User: How can a minibinder cover a patch of aromatic and aliphatic side chains while also satisfying the serines and charged groups around it? The target is ribosomal silencing factor RsfS from Zymomonas mobilis.

Target sequence: MPAPSSPRKNQTSFDPEMLLKLVTDSLDDDQALEIATIPLAGKSSIADYMVIASGRSSRQVTAMAQKLADRIKAATGYVSKIEGLPAADWVLLDAGDIIIHLFRPEVRSFYNLERMWGFGDESDQPVSQSVLS

Starting binder: NEKKIRKLKFNLRDLLQYREKIERELRRYQELLEELRAEDADEDDEEVVETKESEARYKGMLRPLQYMINIVEDIIAELQ

A model of the two together, with the target as the first chain:
Amino acid sequence: MPAPSSPRKNQTSFDPEMLLKLVTDSLDDDQALEIATIPLAGKSSIADYMVIASGRSSRQVTAMAQKLADRIKAATGYVSKIEGLPAADWVLLDAGDIIIHLFRPEVRSFYNLERMWGFGDESDQPVSQSVLS
Amino acid sequence: NEKKIRKLKFNLRDLLQYREKIERELRRYQELLEELRAEDADEDDEEVVETKESEARYKGMLRPLQYMINIVEDIIAELQ
């Protein structure tokens, strides 16, 4: 199934600010590293927020993704879409109003999504030319 | 809409460049695996195992990347 082809905002009836807190609390409870929240209002229509965090291992990334998806479903009824398992170097969890990216640290540095989405109007820097090895 | 579309196209360009790089690396490992099997290497051989692991890593990273590309493309099409 390809990615969604319709507007994605308002995918749940759950308040986006409460969903953000649920997401960040879940990642913090599972000891994610460097949790970054990027508000997307005025920058992009893809979601209300993008959340980026790191796990120390592929197993921790996998566990964090599964627990987050379970907690979101329990609180909101929304079944998150997950991409990147089982390799878990980069796992994308689409919770509708929030897109979550969980990375191994070296993979996070390579893609640098914070630069791509976080600097909007002030930065058009090209992405790194290096390939993960 | 014009300013939003320009920003999304810049993001899309960057995502597509990443995809090209990852696809190139994936092809390199797939070709290496084909060569090792043509030489009758055992599936337990260390180089075969390491090559399969690299292939799986790059293939796995393509999925979230493609998901983001599809989202950005859909939004651009909707705004146009």

Model: It needs nonpolar surfaces that fit, and partners for polar groups that lose their water. All structures and binding changes here are computed, not measured. Each candidate is compared with the template, the best design so far.

User: What comes of mutating binder Lys4 to Glu and Leu65 to Asn?

Model: The pair is expected to enhance affinity and becomes the template. Lys4 has no steady partner, whereas Glu4 meets target Ser44 and hydrogen-bonds to Ser45's side chain and backbone. Asn65 keeps leucine's contact with target Trp90 and adds a hydrogen bond to Tyr111. Either polar match could be responsible.

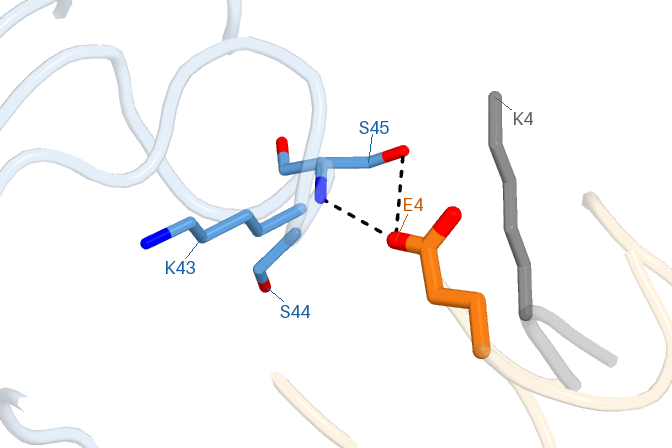
Lys4 to Glu near target Lys43, Ser44 and Ser45, with the old side chain gray, the new orange and the target blue. The close-ups each come from a single predicted structure, whose polar contacts are dashed; the text follows the consensus of the predictions, so the two can differ.

User: And Leu8 to Asp with Tyr18 to Arg?

Model: Predicted binding is about the same, so the template stays. Position 8 trades packing on target Trp117 for a hydrogen bond to Ser44. Arg18 retains target Tyr111 and Met116 but loses Phe110. The binder shifts, and new polar contacts may offset lost packing.

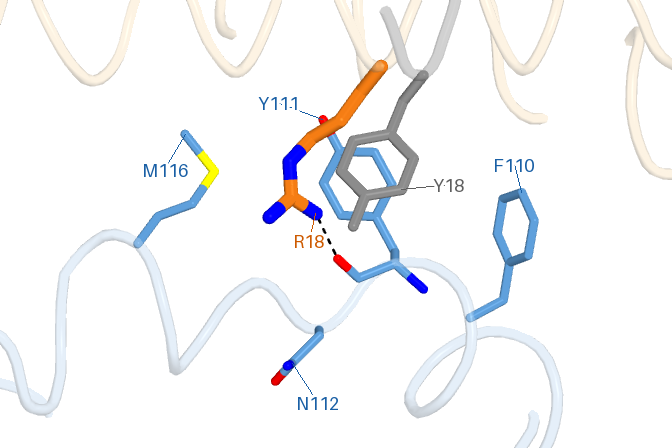
Tyr18 to Arg beside target Phe110, Tyr111 and Met116.

User: What about Phe10 to Lys?

Model: The calculation is indifferent, and the template stands. Phe10 only grazes target Asp124 and lysine finds no lasting partner, suggesting little is at stake here.

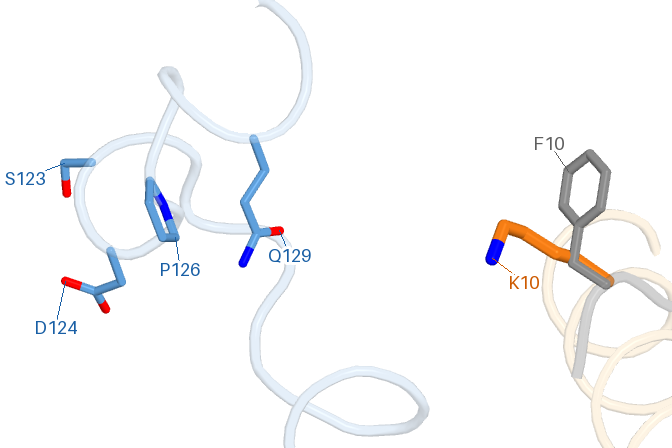
Phe10 to Lys near target Ser123 and Asp124.

User: How does Lys21 to Ile fare?

Model: This candidate is a slightly better predicted binder and becomes the template. Both residues lie against target Phe110; a branched hydrocarbon may suit that ring better than a flexible, charged chain.

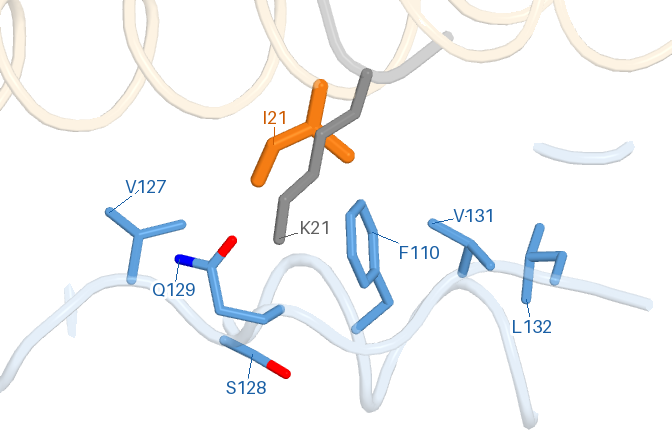
Lys21 to Ile with target Phe110, Val127 and Val131.

User: Suppose Phe10 to Lys accompanies Pro64 to Val?

Model: Expected affinity hardly moves, and neither is kept. Lys10 now forms a salt bridge with target Asp124, perhaps too exposed to matter much. Val64 preserves proline's contacts with target Glu83, Trp90 and Leu92, losing Gly84.

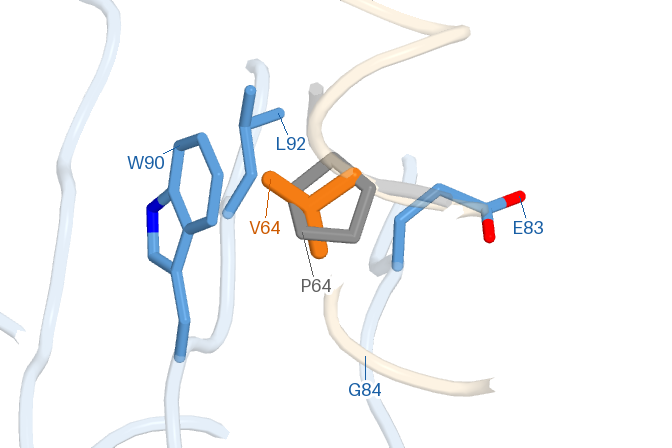
Pro64 to Val beside target Glu83, Gly84, Trp90 and Leu92.

User: What does Val72 to Phe do?

Model: It is predicted to diminish binding, so valine stays. Valine rests on target Trp117, and phenylalanine also reaches Ile46. However, the binder moves, its Leu8 leaves Trp117, and its Glu4 loses some serine contacts. The ring is probably too bulky here.

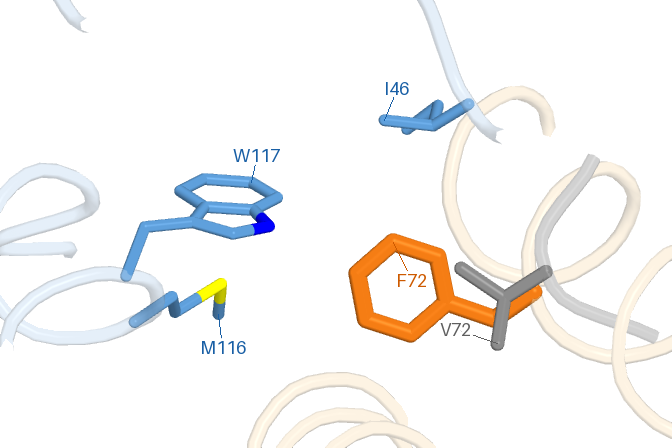
Val72 to Phe with target Ile46, Met116 and Trp117.

User: And Tyr18 to Phe with Ile21 to Met?

Model: Predicted affinity is essentially unchanged, as is the template. Phe18 loses the hydrogen bonds to the target backbone at Phe110 and Tyr111 but still lies against both residues. Met21, like isoleucine, touches Phe110. Preserved packing may be enough.

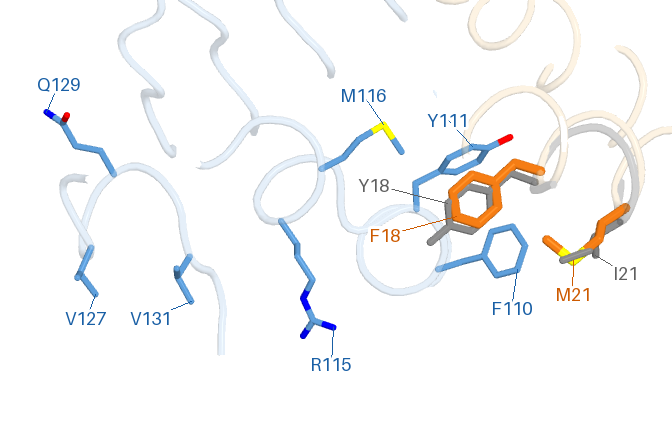
Tyr18 to Phe and Ile21 to Met near target Phe110, Tyr111 and Met116.

User: How about Gly60 to Arg with Arg63 to Ala?

Model: The calculation disfavors this candidate, and it is dropped. Where glycine makes scant contact, Arg60 reaches target Ala87 and forms a salt bridge with Asp89. Ala63, though, gives up most of arginine's contact with target Glu83, and the binder shifts. Crowding at 60 or lost packing at 63 could be the cause.

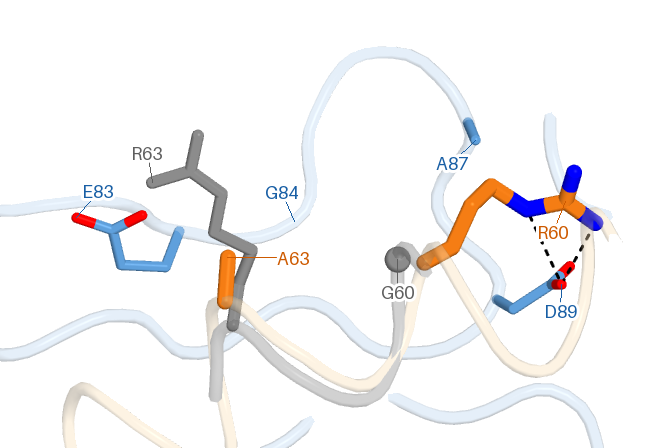
Gly60 to Arg and Arg63 to Ala beside target Glu83, Ala87 and Asp89.

User: What happens with Glu4 to Lys and Asn11 to Met?

Model: This is a far poorer predicted binder, so the template holds. Lys4 loses the hydrogen bonds to target Ser45 and merely brushes Lys43, a like charge. Met11 keeps target Trp117 but loses Met116, and the binder repositions. Lysine's side chain cannot accept hydrogen bonds as glutamate's does, a plausible cost, although neither mutation is isolated.

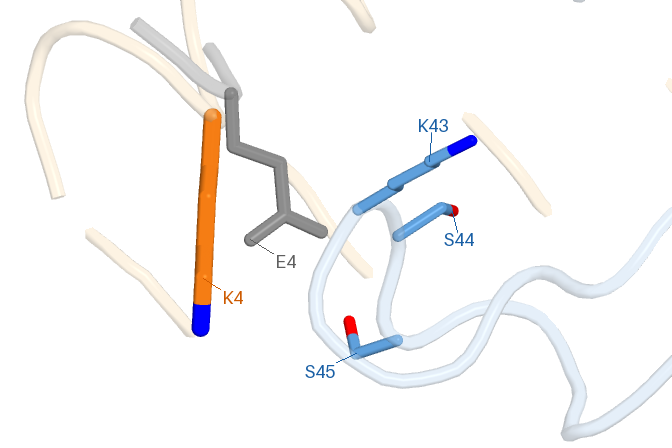
Glu4 to Lys near target Lys43, Ser44 and Ser45.

User: And Leu15 to Gly with Gln17 to Glu?

Model: Modelled binding stays level, and neither is adopted. Glycine forfeits leucine's packing on target Met116, while Glu17 stays against target Val127 and adds a hydrogen bond to its backbone. The loss and gain may cancel.

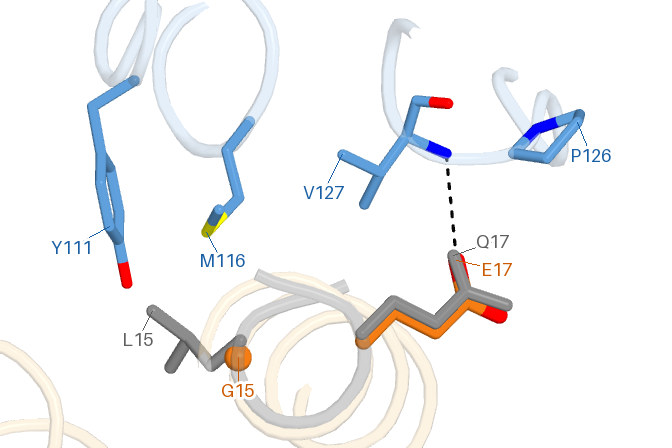
Leu15 to Gly and Gln17 to Glu with target Tyr111, Met116 and Val127.

User: What does Tyr18 to Phe do alone?

Model: It is an equally good predicted binder, near enough, so tyrosine remains. The hydrogen bonds disappear, yet the ring still contacts target Phe110, Tyr111, Met116 and Val127. The hydroxyl apparently adds little.

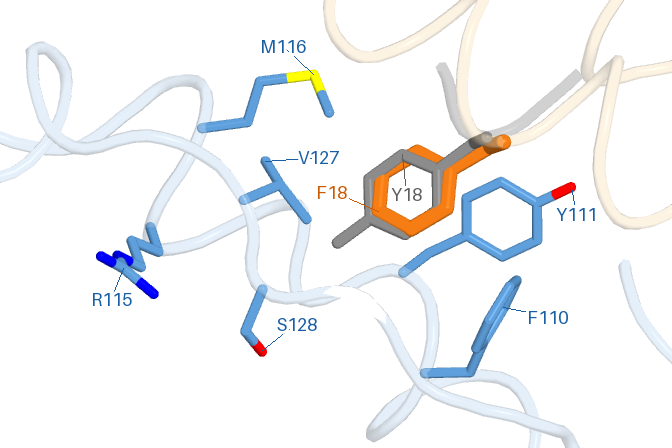
Tyr18 to Phe among target Phe110, Tyr111, Met116 and Val127.

User: What about Ile22 to Asp with Met61 to Arg?

Model: Together they are predicted to boost binding slightly, and both enter the template. Position 22 exchanges packing on target Phe110 for a hydrogen bond to Tyr111. Arg61 keeps methionine's contacts with target Asp89 and Val107, swaps Leu132 for Tyr111, and forms a salt bridge with Asp89. Arginine's long chain and charged tip seem suited to this mixed surface, but either mutation could supply the gain.

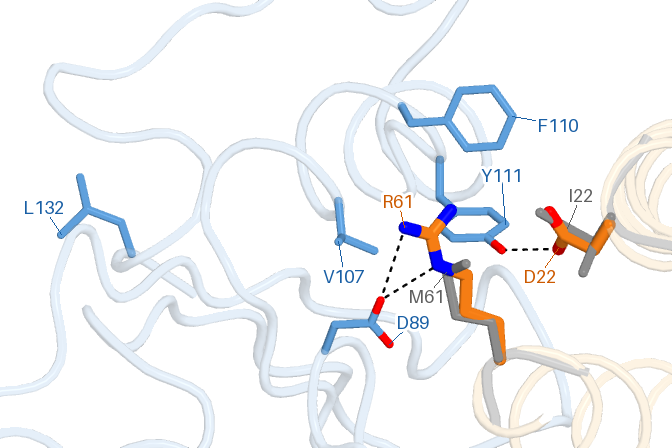
Ile22 to Asp and Met61 to Arg near target Asp89, Val107 and Tyr111.

User: How does Ile75 to Gln compare?

Model: No real change in affinity is expected, so isoleucine stays. Both touch target Ser45 and Ile46. Glutamine adds a hydrogen bond to Ser45, which may only repay the cost of shedding water.

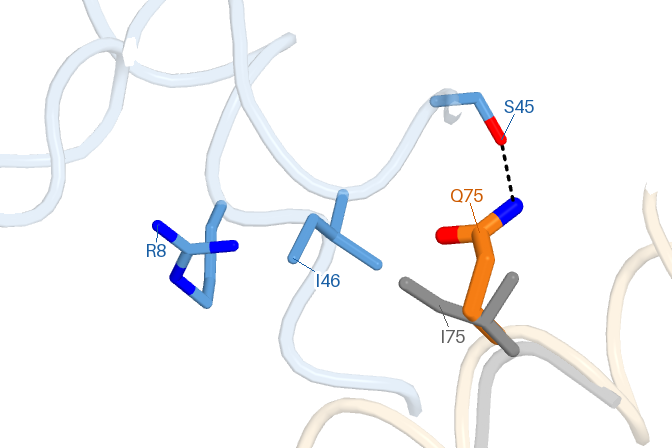
Ile75 to Gln beside target Arg8, Ser45 and Ile46.

User: And Tyr18 to Phe on this template?

Model: The calculation again has no preference, and tyrosine is retained. Packing on target Phe110, Tyr111 and Met116 survives without the backbone hydrogen bonds.

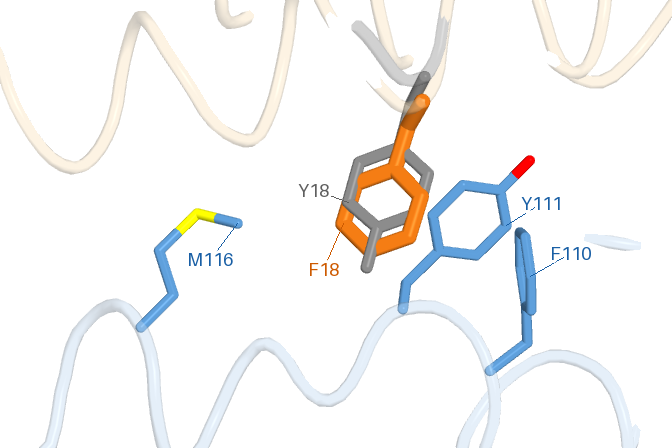
Tyr18 to Phe with target Phe110, Tyr111 and Met116.

User: What follows from Asn11 to Met with Glu78 to Lys?

Model: They are expected to reduce affinity and are set aside. Met11 touches target Met116 and Trp117, as asparagine does. Glu78 only skims target Pro7, whereas Lys78 settles against Ser44 and Ser45. The binder shifts and its Glu4 loses those serines, suggesting competition for the loop, though Met11 may also contribute.

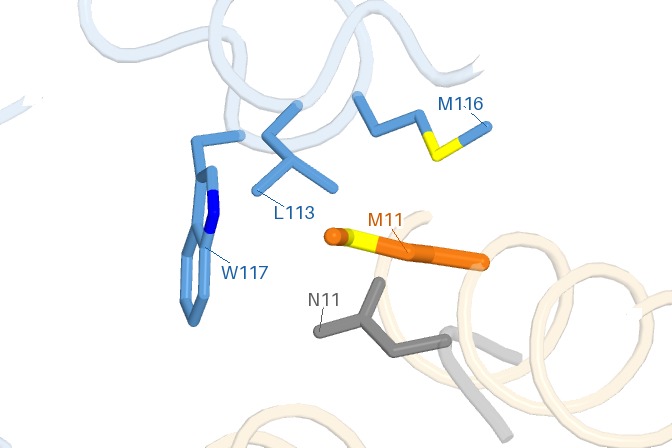
Asn11 to Met near target Leu113, Met116 and Trp117.

User: Which design comes out best overall?

Model: The template carrying Glu4, Ile21, Asp22, Arg61 and Asn65 is a far better predicted binder than the start, with a confidently modelled interface.

Its sequence: NEKEIRKLKFNLRDLLQYREIDERELRRYQELLEELRAEDADEDDEEVVETKESEARYKGRLRPNQYMINIVEDIIAELQ

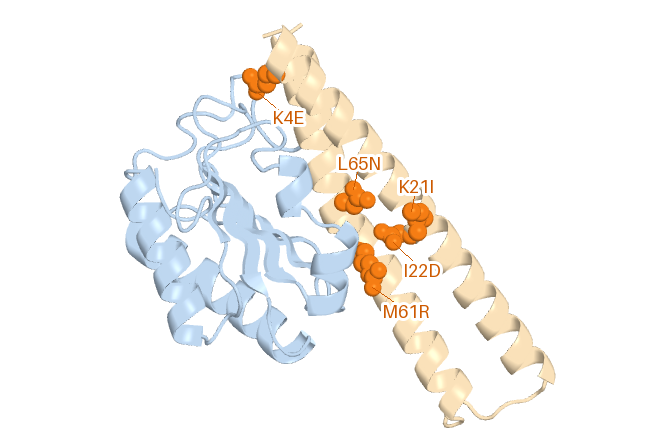
The final complex, with the target pale blue, the binder pale orange and side chains differing from the start as orange spheres.

User: What does this target want from a binder?

Model: The predictions favor a nonpolar core. Binder Pro64, Tyr67, Met68 and Val72 cover the target's Trp90, Leu92 and Trp117, while Ile71 and Ile75 meet Ile46, though positions 67, 68 and 71 are never varied. Near target Phe110, either tyrosine or phenylalanine serves at binder position 18, and a nonpolar residue has a slight edge at 21.

Around that core, they favor matched polar groups: binder Glu4 at target Ser45, Arg61 at target Asp89, Asp22 at target Tyr111 and Asn65 beside target Trp90, with binder Arg63 retained against target Glu83. These preferences all rest on paired mutations.

They disfavor a bulky ring at binder position 72, and the combinations Arg60 with Ala63, Lys4 with Met11, and Met11 with Lys78. Each shifts the modelled binder and removes some or all of position 4's contacts with the target's serine loop, so an added contact is best weighed against those it displaces.